Side-chain swaps in a minibinder against a DUF952 domain-containing protein

The binder covers a mixed surface on its target, a DUF952 domain-containing protein from Cytophagales. Strands and loops supply aromatic rings, a proline and several polar side chains, while nearby helices add charged residues and a tyrosine. All structures and binding outcomes described here come from computation, and none has been measured.

Target sequence: MIYHIATQEVWNSQLQLASYFPTEFEKEGFIHLSTEAQVAVVLQRYYKGREDLLLLTVDETKLTAQLKYEPSTGNELYPHLFGGLDKSAVVKVESIPKVE

Starting binder, 92 residues: NVVGEEDSRKLRRMLADLMRYLRRNGMGNTSLPFHARYMYFMLRDGEPVSRERLEHWVEILEAWRNAYREEDPKLAEMLQELIDEMKRILAQ

Structure prediction before any mutation:
């Protein structure tokens, strides 16, 4: 399983769609995801103080767009999805407590 | 905003060269040209670049430089030049 951090507003605005696109996708052209081990560091690095976040648990075997593990921050490989996130691949949505 | 107009033009030229190299060398299907395009258009449109944003860009470029140091030394050199320029701006 891999993971995506979404804001409640953006996720909720797309509930009727078959694919989810985070706000940054329009400009970046891919979706950022994380391995289980990477979630905590991503939250601390980019989302400190936020209270409006959802953690999406994603079954990568159900993704239709190309998924690549690529160099990124911390000199680690991160999963990047080059297309919309299939709603059918999202197996769990849970609120993230305030990021301290 | 830590990037003035002169630095913005220099970075945009370097990013354009990088994007051209990536397209010609079969790397169009990675996130690197998307990163370069995003950086280029932020600079072109005069969007403020914070110190934190610039540090983030350096980290991304460093990761790609490290990954391609042996496989594509020309790419690693182009990335190093961008990294050096951004670090010079950060040191101001």

The binder meets this surface mainly through its second and third helices and the adjoining loops. Each step makes several swaps in the template, meaning the best design so far, and is judged against that template. Swaps always refer to binder residues.

Step 1 combines E59I, A63V and A67G, and the predicted effect is strongly negative. In the template, these third-helix residues lie against the target's T73, P71 and S72. The variant has no reliable pose, so its contacts are unknown. Isoleucine and valine branch close to the backbone and glycine tends to loosen helices, so any of them might disturb the fit.

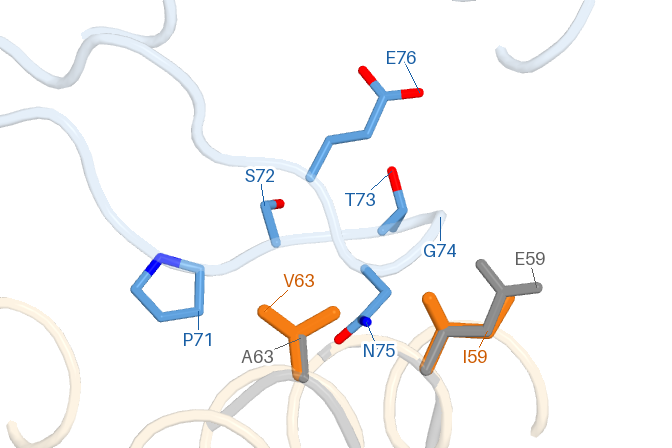
A63V and E59I, laid onto the template's pose near target P71 to E76, with old side chains gray, new ones orange and target residues blue. These views use one predicted model apiece and draw its polar contacts as dashes; the text follows the consensus of the predictions, so the two can differ.

In step 2, S31D, E47D and E59I are together predicted to be very damaging. Binder S31 normally sits against target F30 and F82 and hydrogen-bonds to E70 and H80, while binder E47 forms a salt bridge with target K27. The variant cannot be placed with confidence. Aspartate at 31 would bring a negative charge beside target E70, and the shorter acid at 47 might not reach the lysine.

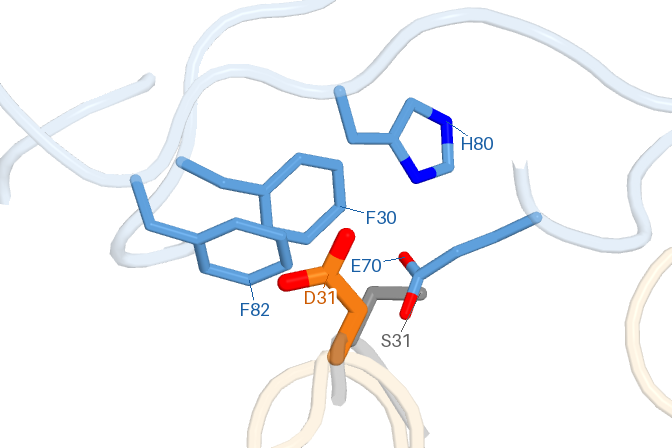
S31D, laid onto the template's pose, with target F30, E70, H80 and F82.

Step 3, with T30D, F34R and W64M, ranks far worse. Binder T30 only grazes the target, but F34 rests against target E28, G29, F30 and F82, and W64 lies along E70 and P71, hydrogen-bonding to the proline's backbone. No dependable pose emerges. Losing both aromatic side chains is a plausible cause, since arginine is a poor substitute in a nonpolar contact and methionine lacks tryptophan's ring NH.

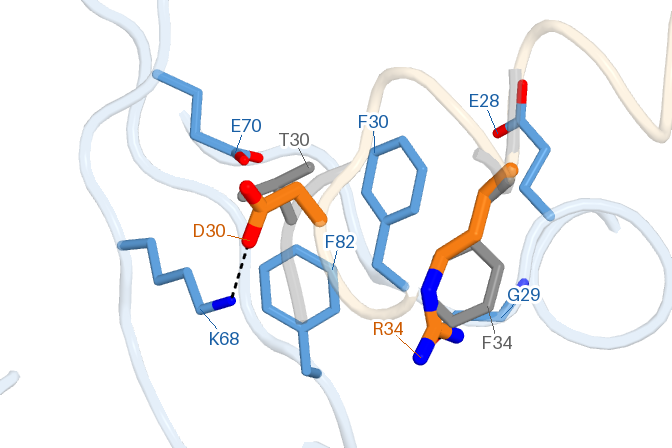
F34R and T30D with target E28, G29, F30, K68, E70 and F82.

The S31Q and E59G pair of step 4 is predicted to be very harmful, and its position on the target is uncertain. Glutamine can hydrogen-bond, but it may be too long for the space serine occupies between target F30, E70, H80 and F82. Glycine removes the side chain that meets target T73.

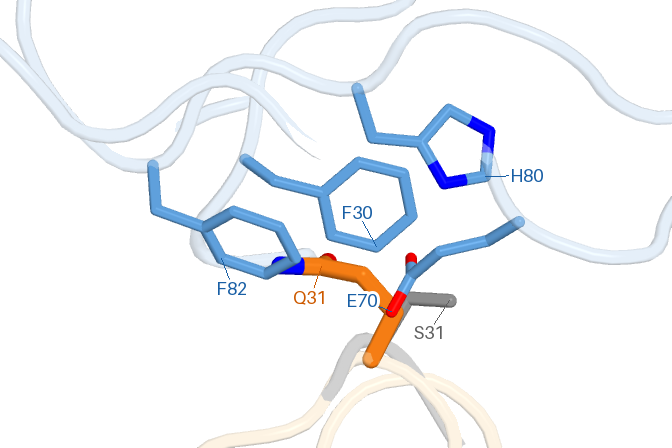
S31Q, laid onto the template's pose, among target F30, E70, H80 and F82.

Step 5 introduces E47Y and N66V, with a large negative predicted effect. The template's E47 pairs with target K27, and its N66 hydrogen-bonds to target N75. No trustworthy complex is obtained, but tyrosine lacks the charge for the first interaction and valine lacks the polar group for the second.

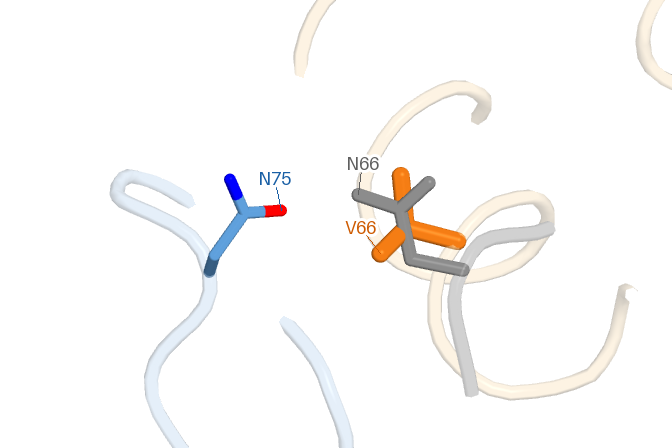
N66V beside target N75.

With Y38Q and E59T, step 6 ranks much worse and has no well-defined pose. Binder Y38, on the second helix, lies against target K27, and glutamine would offer that lysine less surface than a ring does. Threonine at 59 is shorter than the glutamate that touches target T73 and less suited to a helix. Either swap could be responsible.

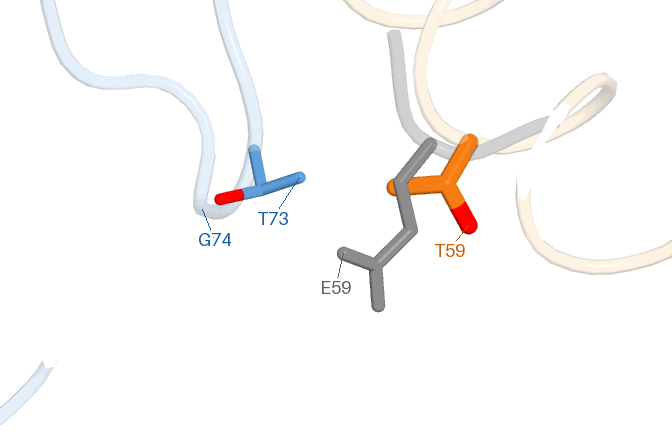
E59T near target T73 and G74.

Step 7 brings D7G and H56D, which are predicted to be highly advantageous. Position 7, in the first helix, has no lasting target contact before or after. On the third helix, H56 touches and hydrogen-bonds to target Y46; aspartate preserves both interactions and adds a salt bridge to target R45. That charge pairing is the likeliest source of the gain, although the swaps are not tested separately. Both enter the template.

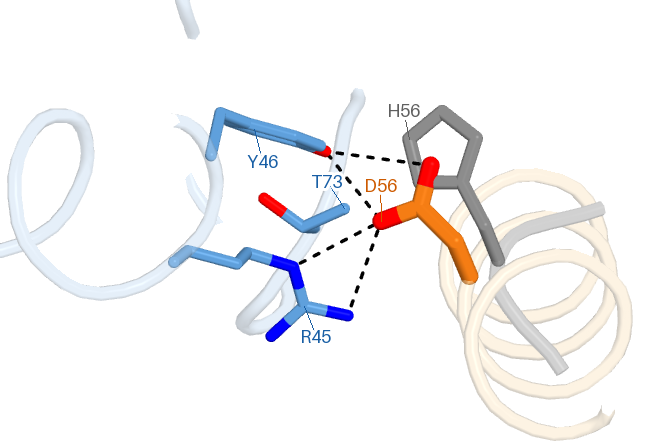
H56D with target R45, Y46 and T73.

In step 8, N29D and H35T are predicted to be helpful. Binder residue 29, in the loop before the second helix, keeps its backbone hydrogen bond to target K68 and now forms a salt bridge with it too. The smaller T35 only brushes target F30, which histidine contacted more fully. The added charge pair may outweigh that loss, and both swaps are carried forward.

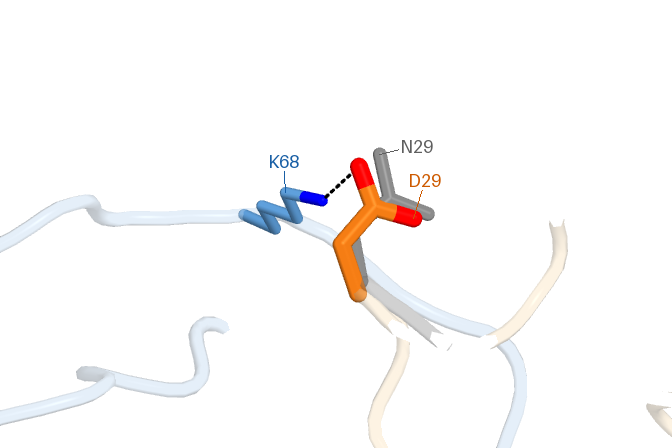
N29D beside target K68.

Step 9 makes D29T and T35A and ranks far worse. Threonine at 29 retains the backbone bond to target K68 but trades the salt bridge for a neutral hydrogen bond. Alanine at 35 loses the remaining light contact with target F30. The result is consistent with a preference for aspartate opposite K68, though the loss at 35 may contribute.

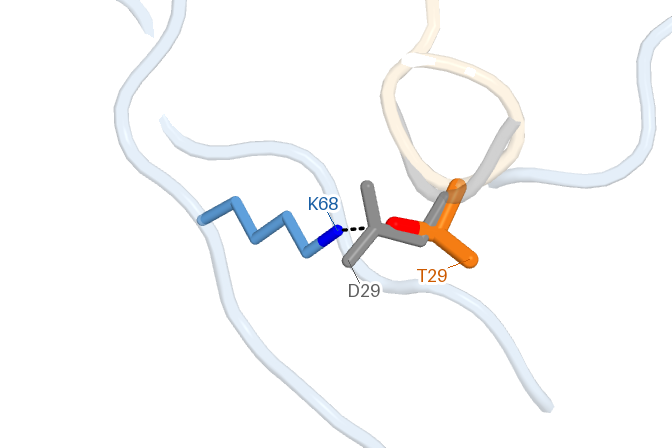
D29T beside target K68.

For F34N and E59Y in step 10, the predicted effect is strongly negative. Asparagine at 34 still touches target F30 and gains a hydrogen bond to the backbone of E28, but loses F82. In the current template, binder E59 forms a salt bridge with target R45 and a hydrogen bond to the backbone of G74; tyrosine merely leans against R45 and T73. Elsewhere, binder S31 loses its bond to target H80, and binder I60 its contact with T73. The new polar contact apparently cannot offset these losses.

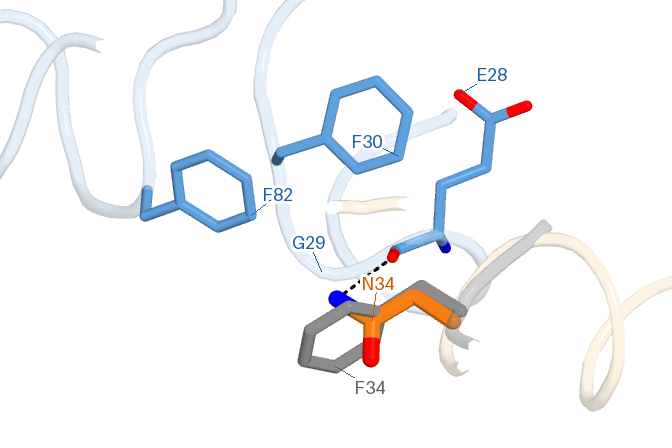
F34N with target E28, G29, F30 and F82.

R37K and A63R, in step 11, are predicted to be highly damaging and leave the binder without a reliable placement. Binder R37 makes only marginal contact with target K27, and lysine conserves its charge. Binder A63 sits directly against target P71 and S72, so crowding by the much larger arginine seems the more probable explanation.

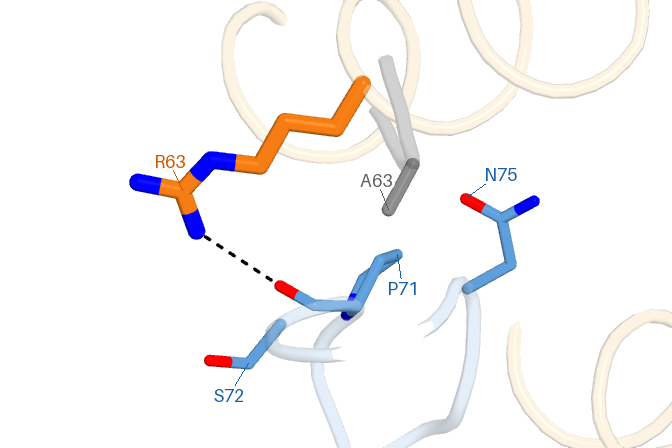
A63R near target P71, S72 and N75.

Step 12 applies D56F, E59H and I60Y, and the design ranks much worse. In the template, both acids pair with target R45, and I60 touches target T73. The variant's pose is unresolved. The swaps remove both negative charges facing the arginine and put three rings close together on the third helix, which could cost both attraction and fit.

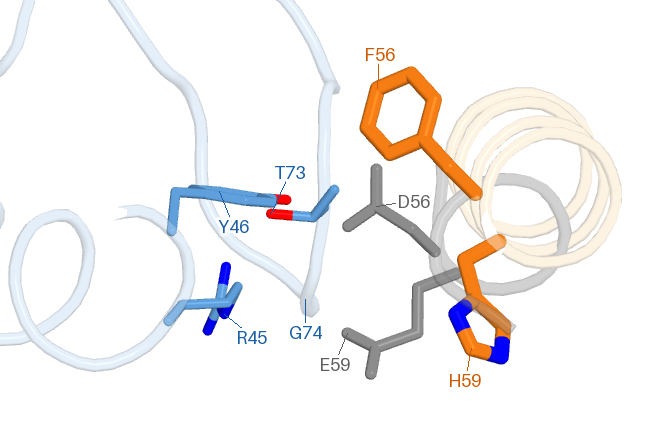
D56F and E59H with target R45, Y46, T73 and G74.

Step 13 combines P33Y, R53K and N66D, and the predicted effect is positive. Positions 33 and 53 have no persistent target contact in either form, and D66 hydrogen-bonds to target N75 just as asparagine did. Other contacts shift: binder S31 now rests against target H80 instead of F82, A63 and A67 gain contact with target N75 and P71 respectively, and I60 leaves target T73. Replacing proline might steady the second helix, but the contacts do not clearly explain the gain. All three swaps join the template.

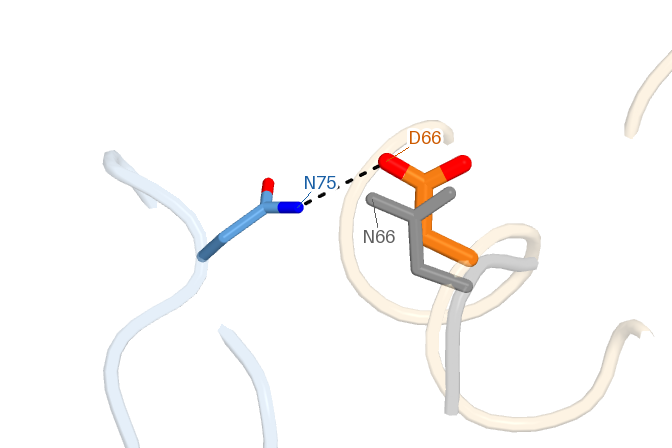
N66D beside target N75.

In step 14, S31V, F34M and E47A are predicted to be very harmful, and no convincing pose is found. Valine lacks the hydroxyl with which serine can bond to target E70 and H80. Methionine stays nonpolar but gives up the ring lying against target G29, F30 and F82, and alanine cannot form the salt bridge to K27. Their separate costs are unknown.

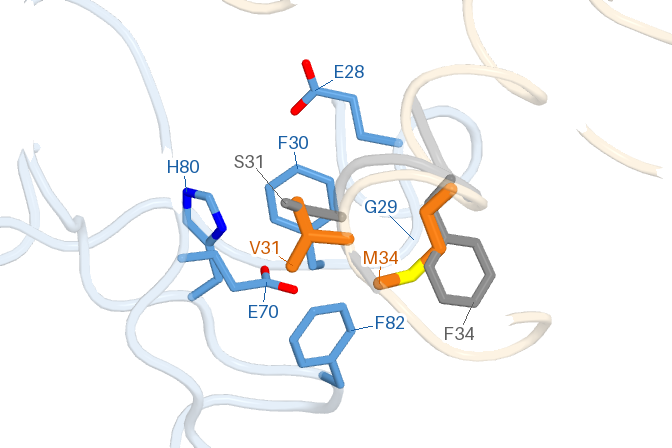
S31V and F34M, laid onto the template's pose, with target E28, G29, F30, E70, H80 and F82.

Step 15, comprising D29E, E47M and E59M, ranks far worse, with no dependable model of the complex. Glutamate at 29 retains the charge facing target K68, though at a longer reach. The methionines cannot replace the salt bridges to target K27 and R45, which makes them the likelier cause without clearing D29E.

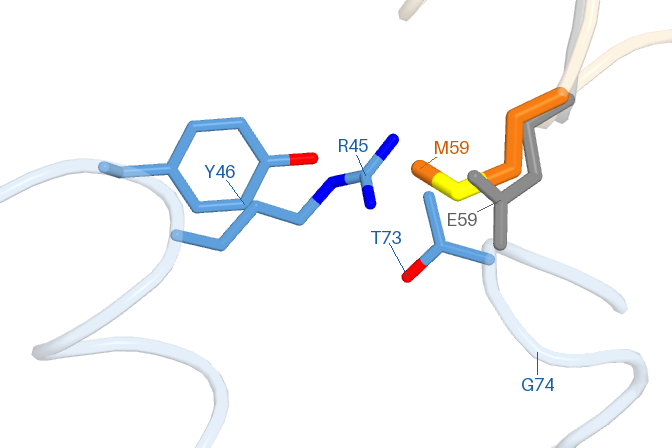
E59M, laid onto the template's pose, near target R45, Y46, T73 and G74.

Step 16 tries R37L, E59S and A63E, and the predicted effect is sharply negative. Binder R37 only skims target K27 and G29, whereas E59 engages R45, T73 and G74, and A63 nestles against P71, S72 and N75. The variant's placement is uncertain. Serine would forfeit the charge pairing with R45, and glutamate may be too bulky for alanine's place.

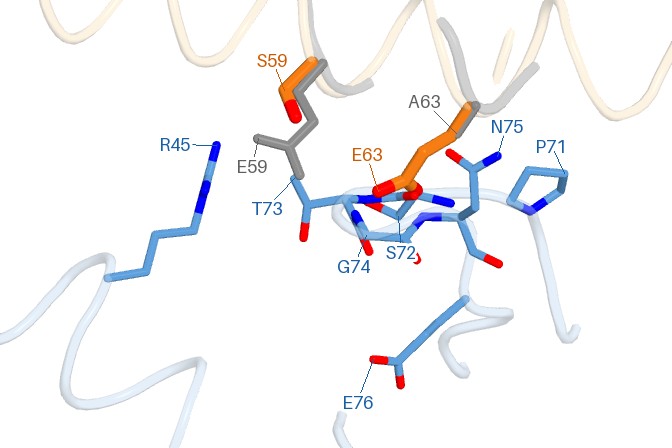
A63E and E59S, laid onto the template's pose, with target R45 and P71 to E76.

The best design overall is the template from step 13, carrying D7G, N29D, P33Y, H35T, R53K, H56D and N66D. It ranks far better than the starting binder, and its interface is predicted with confidence.

Final binder: NVVGEEGSRKLRRMLADLMRYLRRNGMGDTSLYFTARYMYFMLRDGEPVSREKLEDWVEILEAWRDAYREEDPKLAEMLQELIDEMKRILAQ

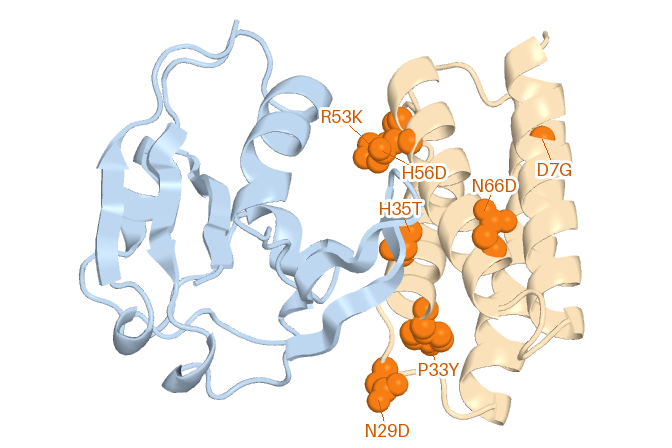
The whole final complex, with the target pale blue, the binder pale orange and side chains that differ from the start as orange spheres.

The predictions favor a binder that meets this target's basic residues with acids: D29 opposite target K68, E47 opposite K27, and both D56 and E59 opposite R45, with D56 also bonding to Y46. They favor keeping aromatic side chains at binder F34, against target F30 and F82, at Y38, against K27 and E28, and at W64, against E70 and P71. Where the fit appears close, small residues are preferred: binder S31 bonding to target E70 and H80, and A63 and A67 against target P71. At binder position 66, either asparagine or aspartate can hydrogen-bond to target N75.

Because every swap comes with others, these preferences are inferences. On that basis, the predictions argue against neutralizing the acids that face target K27, R45 and K68, removing the rings at binder positions 34, 38 and 64, or enlarging the side chains at 31 and 63.